# Changing a minibinder against MltG

MltG from Peribacillus faecalis is an endolytic transglycosylase, a type of enzyme that cuts glycan strands in the bacterial cell wall. The sequence used here may cover just one domain.

Target: MGYELVEKESTNKEAINQETTPKKEETQTITPSESETYQFQIPTGMGSDDISRLLFENNIIEDADQFEIYLKDHDLAKKIQIGTYQLHKGMTFEEISDTITK

The starting binder was a helical miniprotein of 83 residues.

Starting design: SIIEEIARNLNIYIEEDTDKSYNQAYGEMEILERIIEAGEGIEELEEYAEEITEALYRIIDADYEQESRKARKLLRLIERALA

This is the structural model for those sequences.
């Protein structure tokens, strides 16, 4: 049941229906019983560069510099909010920024 | 003194004028909020009130969303504490 709480958080996107690698682990059974959601904290004193670096270090994004550029290009750096957020791997820049801004 | 340091740090962060520096200013505003809500440092607050309120208006003008919201709350708390 704990995983079901997570399934509702960020998107309506179901697990991709691909077969997995124990031959079938890849698509559908990629939804393991353990949660894949991170609690990501933005404390005071953190800038967009620090946030991007932490997201990269936690394997949520693949390129910290590109996320920082995304935030600045979309005028989102002024809208970032201190708080604790539920993030997961595979989120787009838009999804992440929507979560950590107003 | 803590309130003197807060006033100085707010001005430093406003001069740096980066998204990080305004997030740092938010931290100073939280400390000040706790001090005022505890009813502490009223005499020191009176001494630095003009400098602090000027800084809070500058933070509001910078238009960072959460920092502006905190700054507006602090302006009301200071007014109430010194009334």
């Amino acid at each position: 049941m704990g995983y079901e709480l997570v399934e509702k958080e960020s998107t309506n996107k179901e697990a991709i229906n691909q077969e997995t690698t124990p031959k079938k682990e890849e698509t559908q059974t990629i939804t393991p019983s353990e949660s894949e959601t991170y609690q990501f904290q933005i404390p005071t004193g953190m800038g967009s560069d620090d946030i991007s670096r932490l997201l990269f270090e936690n394997n949520i994004i693949e390129d910290a510099d590109q996320f920082e550029i995304y935030l600045k290009d979309h005028d989102l750096a002024k809208k970032i909010q201190i708080g604790t957020y539920q993030l997961h791997k595979g989120m787009t820049f838009e999804e992440i920024s929507d979560t950590i801004t107003k | 003194s803590i309130i003197e340091e807060i006033a100085r740090n707010l001005n430093i962060y406003i001069e740096e004028d980066t998204d990080k520096s305004y997030n740092q200013a938010y931290g100073e505003m939280e400390i000040l909020e706790r001090i005022i809500e505890a009813g502490e440092g009223i005499e020191e607050l009176e001494e630095y009130a003009e400098e602090i309120t000027e800084a809070l208006y500058r933070i509001i003008d910078a238009d960072y969303e959460q920092e502006s919201r905190k700054a507006r709350k602090l302006l009301r708390l200071i007014e109430r504490a010194l009334a």

The site on the target included a loop from Pro43 to Gly47, the helical residues Ser48 to Asp50, and a stretch from Ala77 to Ile82, with Lys102 nearby. All structures and outcomes were computed rather than measured, with each effect coming from a comparison of predicted interfaces. Every change was made in the binder, starting from the best design so far.

## 1. Y64H and E65Y

The binder's loop residue Tyr64 rested against the target's Lys78, while Glu65, in helix 4, shared a backbone hydrogen bond with Lys78 and touched Lys79. Replacing both was predicted to weaken binding sharply. His64 and Tyr65 kept those contacts, and Tyr65 also reached the target's Gln81 and Lys102, so the contacts did not explain the loss.

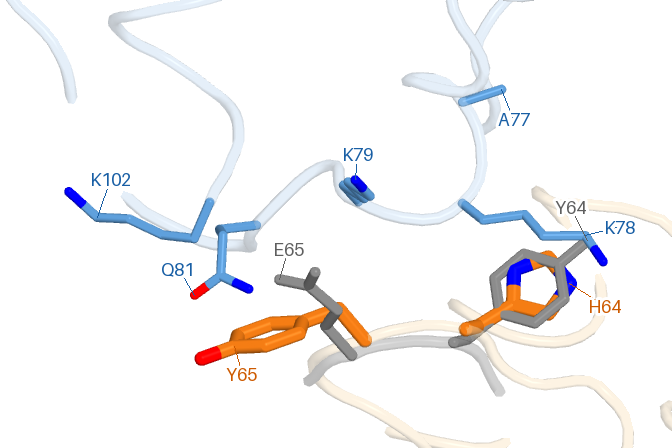
Y64H and E65Y near the target's Lys78, Lys79, Gln81 and Lys102, with old side chains gray, new ones orange and target residues blue. In every panel, a dashed line is a polar contact in that particular model; the description keeps to bonds found in a majority of the models.

## 2. Q24Y and G27M

In binder helix 2, Gln24 lay against the target's Gly45, and Gly27 grazed Thr44. This design underperformed badly in silico, with no reliable placement on the target. Both replacements added bulk, which may have crowded the target's loop.

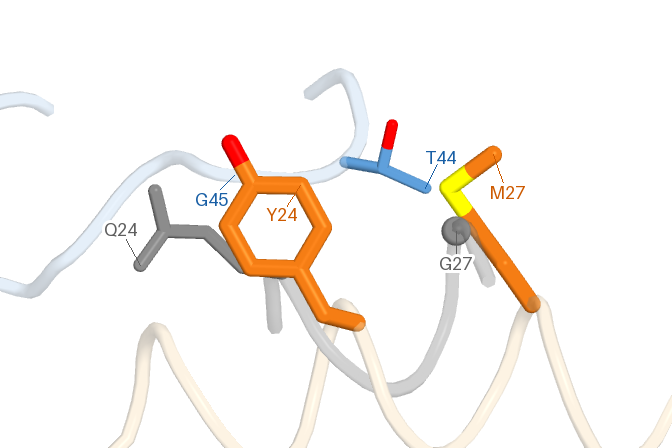
Q24Y and G27M beside the target's Thr44 and Gly45.

## 3. D19G and N23E

Also in helix 2, Asp19 hydrogen-bonded to the side chain and backbone of the target's Ser48. Asn23 nestled among Thr44, Gly45, Met46 and Ile82, bonding to the Gly45 and Met46 backbone. The predicted effect was strongly negative, and the binding mode became uncertain. Glycine has no side chain to hold Ser48, and glutamate's carboxylate cannot donate hydrogen bonds, so either change could have been responsible.

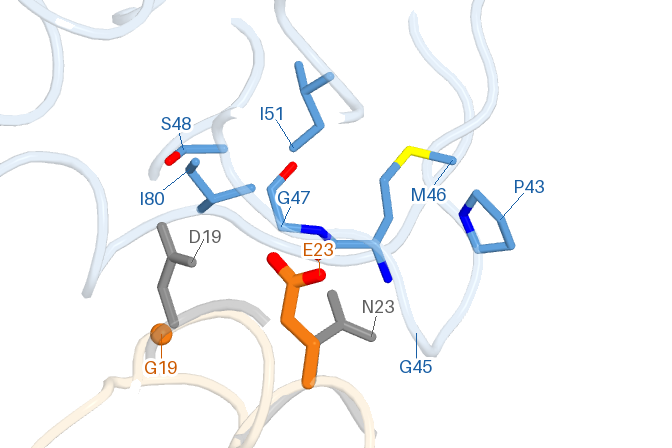
D19G and N23E laid onto the earlier pose, near the target's Gly45, Met46 and Ser48.

## 4. Y64E

The ring of the binder's Tyr64 leaned on the target's Lys78. Glutamate here was predicted to destabilize the complex severely, and no dependable pose emerged. An opposite charge might seem a natural partner for lysine, but the ring's broad surface probably mattered more, either for packing or for shaping the binder's loop.

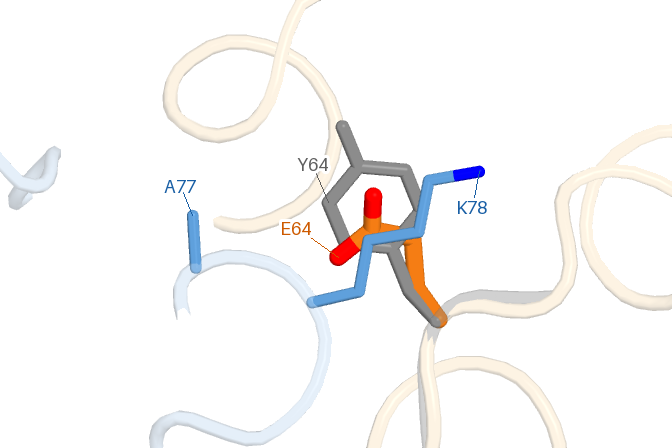
Y64E laid onto the earlier pose, beside the target's Ala77 and Lys78.

## 5. Y26R and E65K

Tyr26, in helix 2, packed against the target's Ile82, and Glu65 met Lys78 and Lys79. Together, the changes were predicted to diminish binding greatly. The model could not settle the binder in place. Arg26 may have been a poor partner for hydrophobic isoleucine, and the target's lysines may have repelled Lys65.

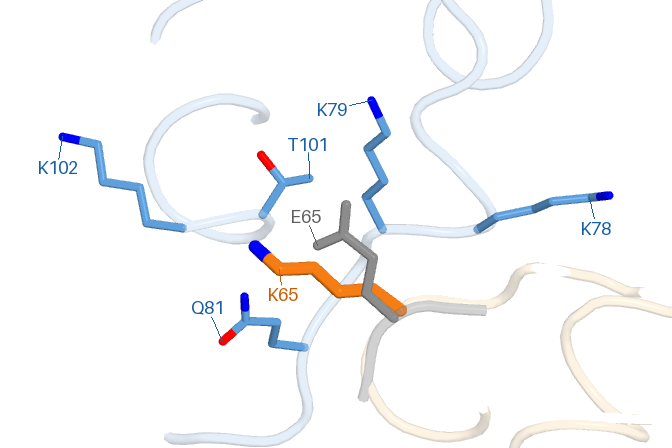
E65K near the target's Lys78, Lys79 and Lys102.

## 6. Q24F and A62V

Gln24 touched the target's Gly45, while the backbone of Ala62, in helix 3, hydrogen-bonded to Lys78. The pair underperformed by a wide margin in silico, leaving the pose unclear. A ring at position 24 may have been too large, or branched valine may have disturbed the helix at 62.

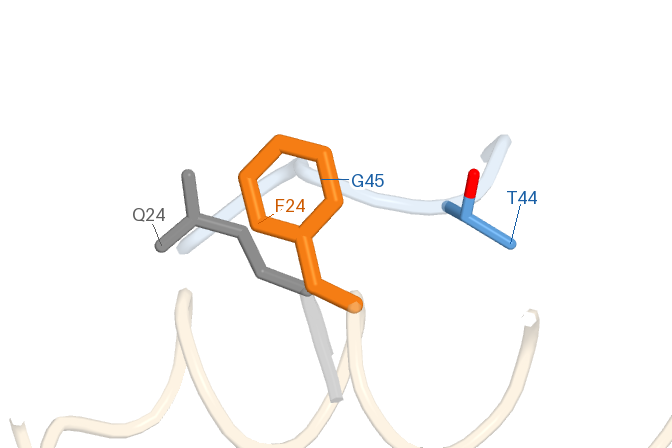
Q24F next to the target's Thr44 and Gly45.

## 7. N23R and Q24S

Asn23 bonded to the backbone of the target's Gly45 and Met46, with Gln24 alongside on Gly45. These changes were predicted to strengthen binding, and the result became the best design so far. Arg23 kept the bond to Met46, bonded to Gly45 through its own backbone and reached the target's Ile80, while Ser24 only brushed Gly45. Arginine's reach or serine's smaller size could have helped.

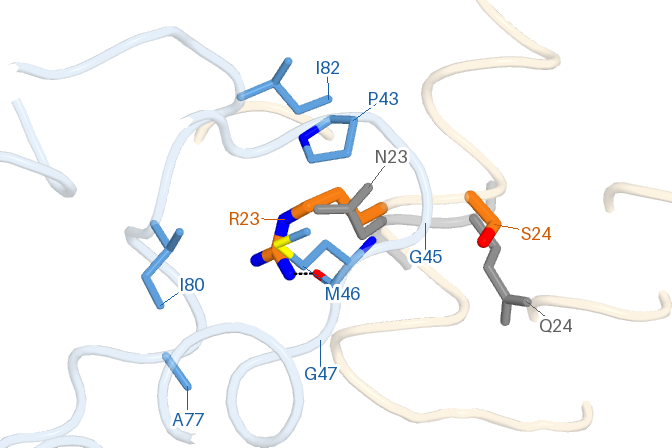
N23R and Q24S among the target's Gly45, Met46, Ile80 and Ile82.

## 8. R23Y and Y64F

The binder's newly adopted Arg23 lay against the target's Thr44, Ile80 and Ile82, and Tyr64 against Lys78. A large drop in binding was predicted, with no trustworthy pose. A rigid ring at 23 may have fitted poorly, though a cost from losing the hydroxyl at 64 could not be excluded.

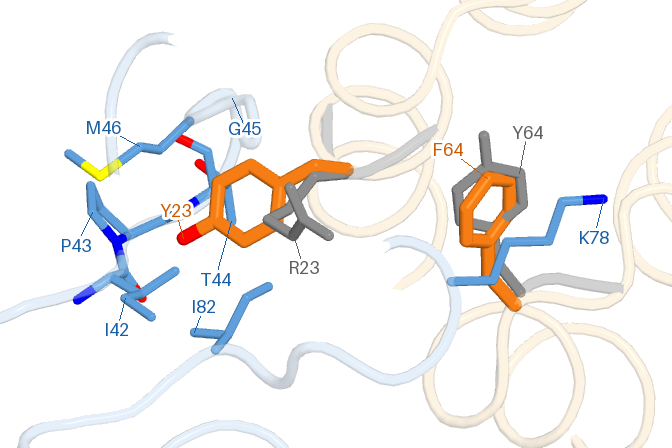
R23Y and Y64F laid onto the earlier pose, near the target's Thr44, Met46, Lys78 and Ile82.

## 9. R23Q and E65N

Arg23 hydrogen-bonded to the target's Gly45 and Met46, while Glu65 adjoined Lys78 and Lys79. The predicted effect was heavily negative. Gln23 merely skimmed the site and lost those bonds, whereas Asn65 kept its contacts and added a bond to the backbone of the target's Lys102. That pattern suggested position 23 as the likelier cause.

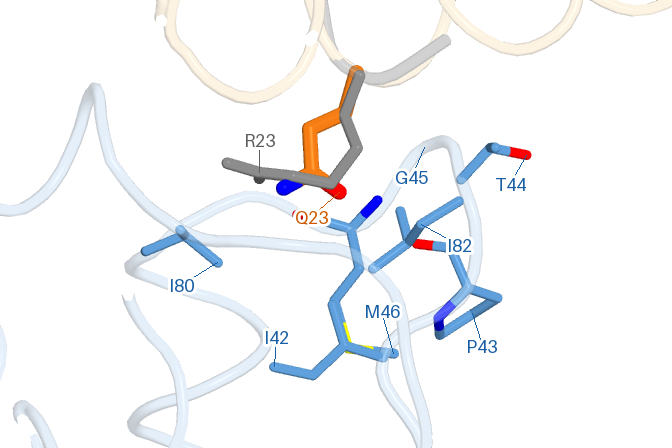
R23Q facing the target's Ile42 to Met46, Ile80 and Ile82.

## 10. K20L

Lys20, in binder helix 2, touched the target's Gly47 and formed a salt bridge with Asp50. Leucine was predicted to weaken binding drastically, and the binder lost its well-defined position. An uncharged side chain cannot form that bridge, so the charge pair was probably an important anchor.

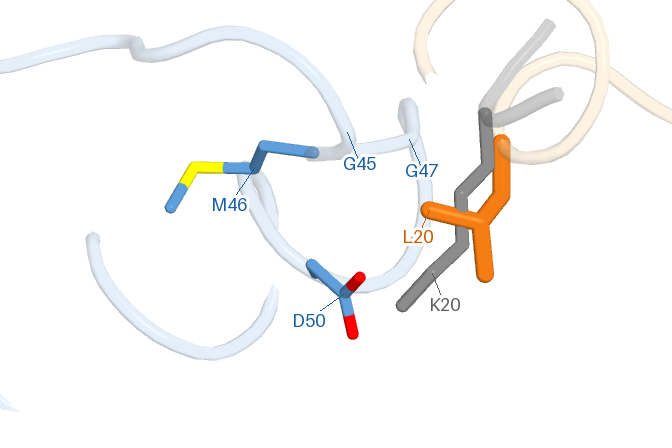
K20L near the target's Gly47 and Asp50.

## 11. D19E and S24Y

Asp19 hydrogen-bonded to the target's Ser48, and Ser24 made only faint contact with Gly45. In silico, this design greatly underperformed the best design so far. Glu19 preserved the Ser48 bonds and Tyr24 pressed on Gly45, while the binder's Arg23 traded contact with Ile80 for Gly45. The added bulk may have nudged the helix, although these small shifts hardly explained so large a loss.

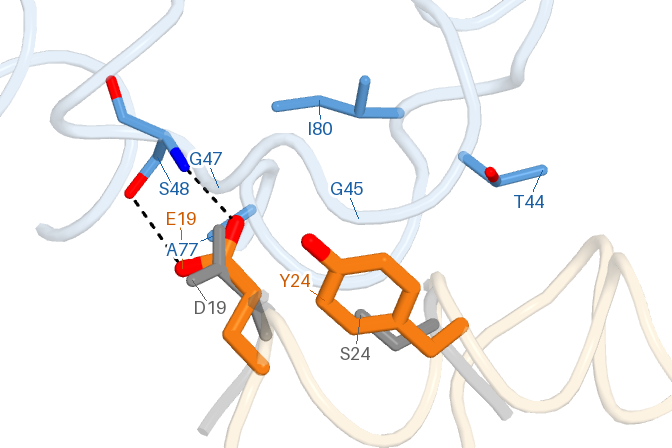
D19E and S24Y near the target's Gly45, Gly47, Ser48 and Ile80.

## 12. R23Q and R69K

Arg23 sat between the target's loop and its Ile80 and Ile82, while Arg69, in helix 4, by now scarcely reached Gln81. The changes were predicted to destabilize the complex markedly, and no convincing arrangement was found. Since the change at 69 was conservative and peripheral, glutamine at 23 was again the stronger suspect.

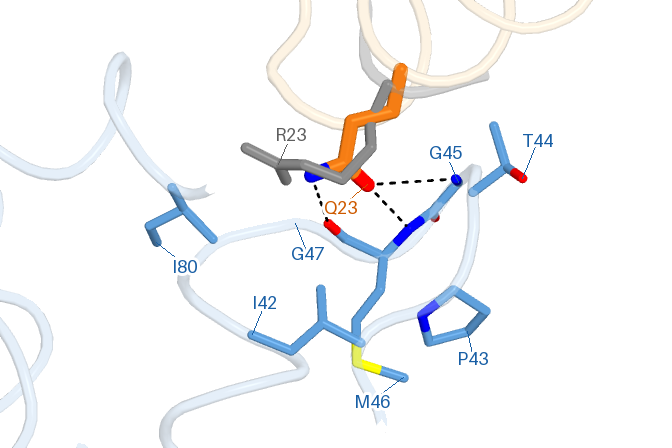
R23Q beside the target's Ile42 to Gly47 and Ile80.

## 13. Y26K and Q66V

Tyr26 covered the target's Ile82, while Gln66, in helix 4, bonded to that residue's backbone and touched Gln81. Binding was predicted to diminish steeply, with the pose left unresolved. Lysine lacks the ring and valine cannot make the side-chain bond, so the hold on Ile82 may have loosened from both sides.

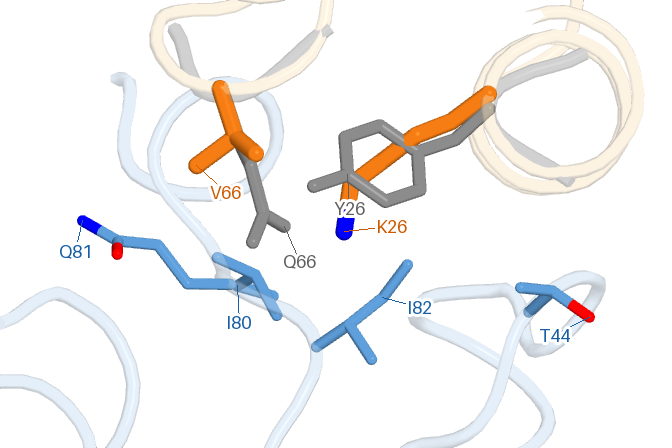
Y26K and Q66V laid onto the earlier pose, near the target's Gln81 and Ile82.

## 14. R23S and Q66F

Arg23 bonded to the backbone of the target's Met46, and Gln66 to that of Ile82. This combination underperformed severely in silico and had no reliable binding mode. Serine was probably too short to replace arginine, and phenylalanine offered no polar group to the target's backbone.

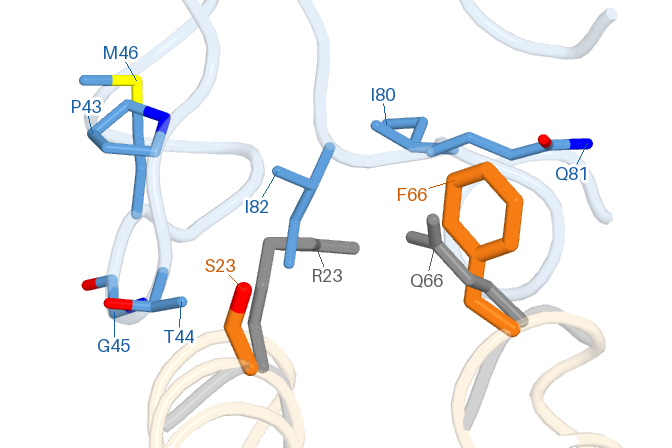
R23S and Q66F laid onto the earlier pose, near the target's Met46, Gln81 and Ile82.

## 15. E65H

Glu65 shared a backbone hydrogen bond with the target's Lys78 and rested on Lys79. Histidine was predicted to boost binding, so it joined Arg23 and Ser24 in the best design so far. His65 retained both contacts and added a bond to the backbone of the target's Lys102. That bond plausibly helped, although the same contact from Asn65 had not rescued design 9.

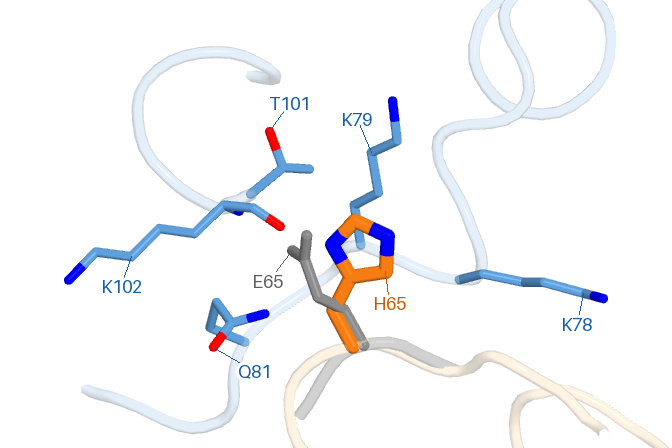
E65H near the target's Lys78, Lys79 and Lys102.

## 16. R23W and A62K

Arg23 now also hydrogen-bonded to the target's Thr44 and Ala77, and the Ala62 backbone still held Lys78. For this pair, the predicted effect was strongly negative, with no clear pose. Tryptophan may have been too bulky for the site, while Lys62 would have brought positive charge close to the target's lysines.

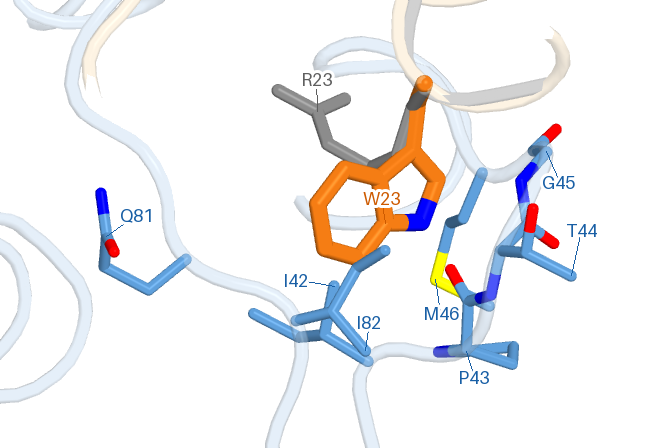
R23W laid onto the earlier pose, by the target's Ile42 to Met46, Gln81 and Ile82.

## 17. R23Y and A62D

Again the changes replaced Arg23, bonded to the target's loop, and Ala62, bonded to Lys78. They were predicted to weaken binding substantially, and the binder's placement was uncertain. Tyrosine at 23 had now fared poorly with different partners, hinting at a bad fit, though aspartate could also have unsettled helix 3.

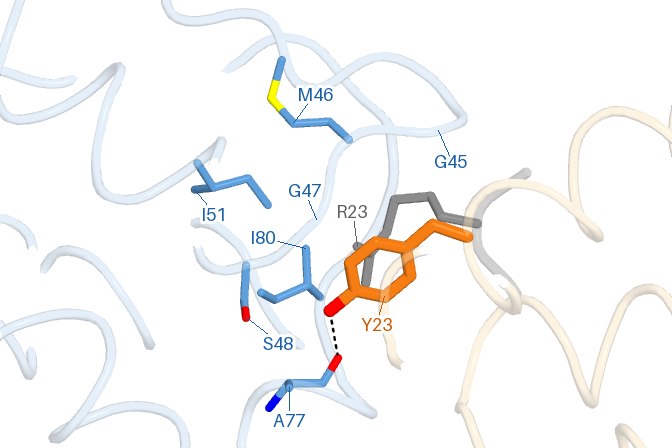
R23Y near the target's Gly45 to Ser48, Ala77 and Ile80.

## 18. R23S and G27S

Arg23 contacted the target's loop and isoleucines, and one helical turn along, the Gly27 backbone bonded to Thr44. The model predicted a large destabilization of the complex and gave no firm pose. Ser23 likely left a gap, while even a small side chain at 27 may have obstructed the approach to Thr44.

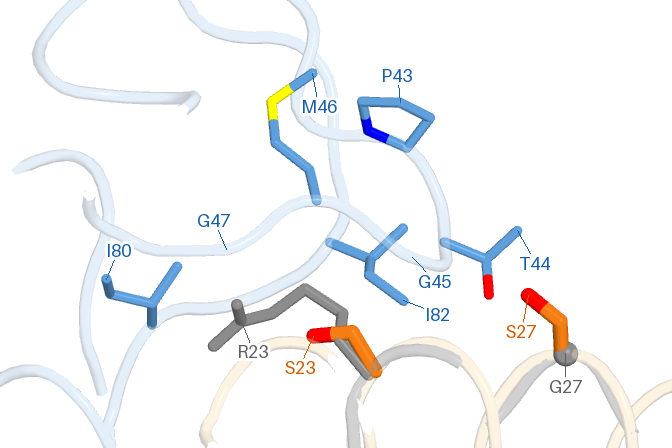
R23S and G27S laid onto the earlier pose, near the target's Thr44, Met46 and Ile82.

## 19. I14V and R23N

Ile14, in binder helix 1, had no lasting contact with the target, whereas Arg23 bonded to Thr44, Gly45, Met46 and Ala77. This design outperformed the best design so far in silico and replaced it. Val14 stayed off the interface. Asn23 restored the original side-chain bonds to the Gly45 and Met46 backbone, and the binder's Asp19 lay close to the like-charged Asp49 of the target. Asparagine's compact fit may have suited the loop, or valine may have adjusted the binder's own packing.

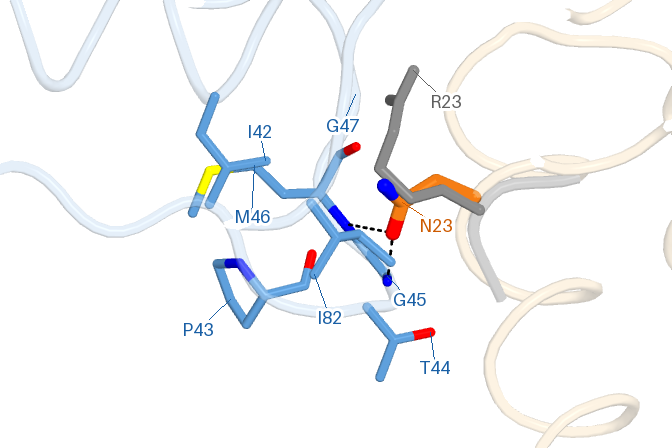
R23N against the target's Ile42 to Gly47 and Ile82.

## What this target wants

The best design overall was design 19, which carried I14V, Q24S and E65H, with position 23 back at asparagine. It far outperformed the starting design in silico, and its interface was predicted with confidence.

Final design: SIIEEIARNLNIYVEEDTDKSYNSAYGEMEILERIIEAGEGIEELEEYAEEITEALYRIIDADYHQESRKARKLLRLIERALA

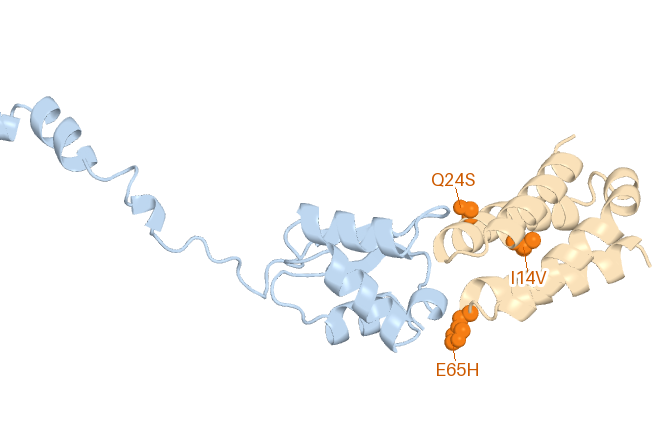
The final complex, with the target pale blue, the binder pale orange and side chains that differ from the start as orange spheres.

Along binder helix 2, the predictions favored Asp19 for hydrogen bonds to the target's Ser48, and a positive Lys20 opposite Asp50. Position 23 did best with asparagine or arginine, both able to bond to the loop's backbone. Small residues, Ser24 and Gly27, suited the close approach to that loop, while the Tyr26 ring covered the target's Ile82.

On the other side of the interface, the predictions favored Ala62 and Tyr64 against the target's Lys78, His65 reaching Lys102, and a polar Gln66 bonding to the Ile82 backbone. Only positions 20, 64 and 65 were changed alone, so the other preferences were less certain.

The predictions argued against trading the salt bridge at 20 for a hydrophobic side chain, or the ring at 64 for an acid. More tentatively, they argued against aromatic residues at 23 or 24, glutamine, glutamate or serine at 23, and extra positive charge near the target's lysines.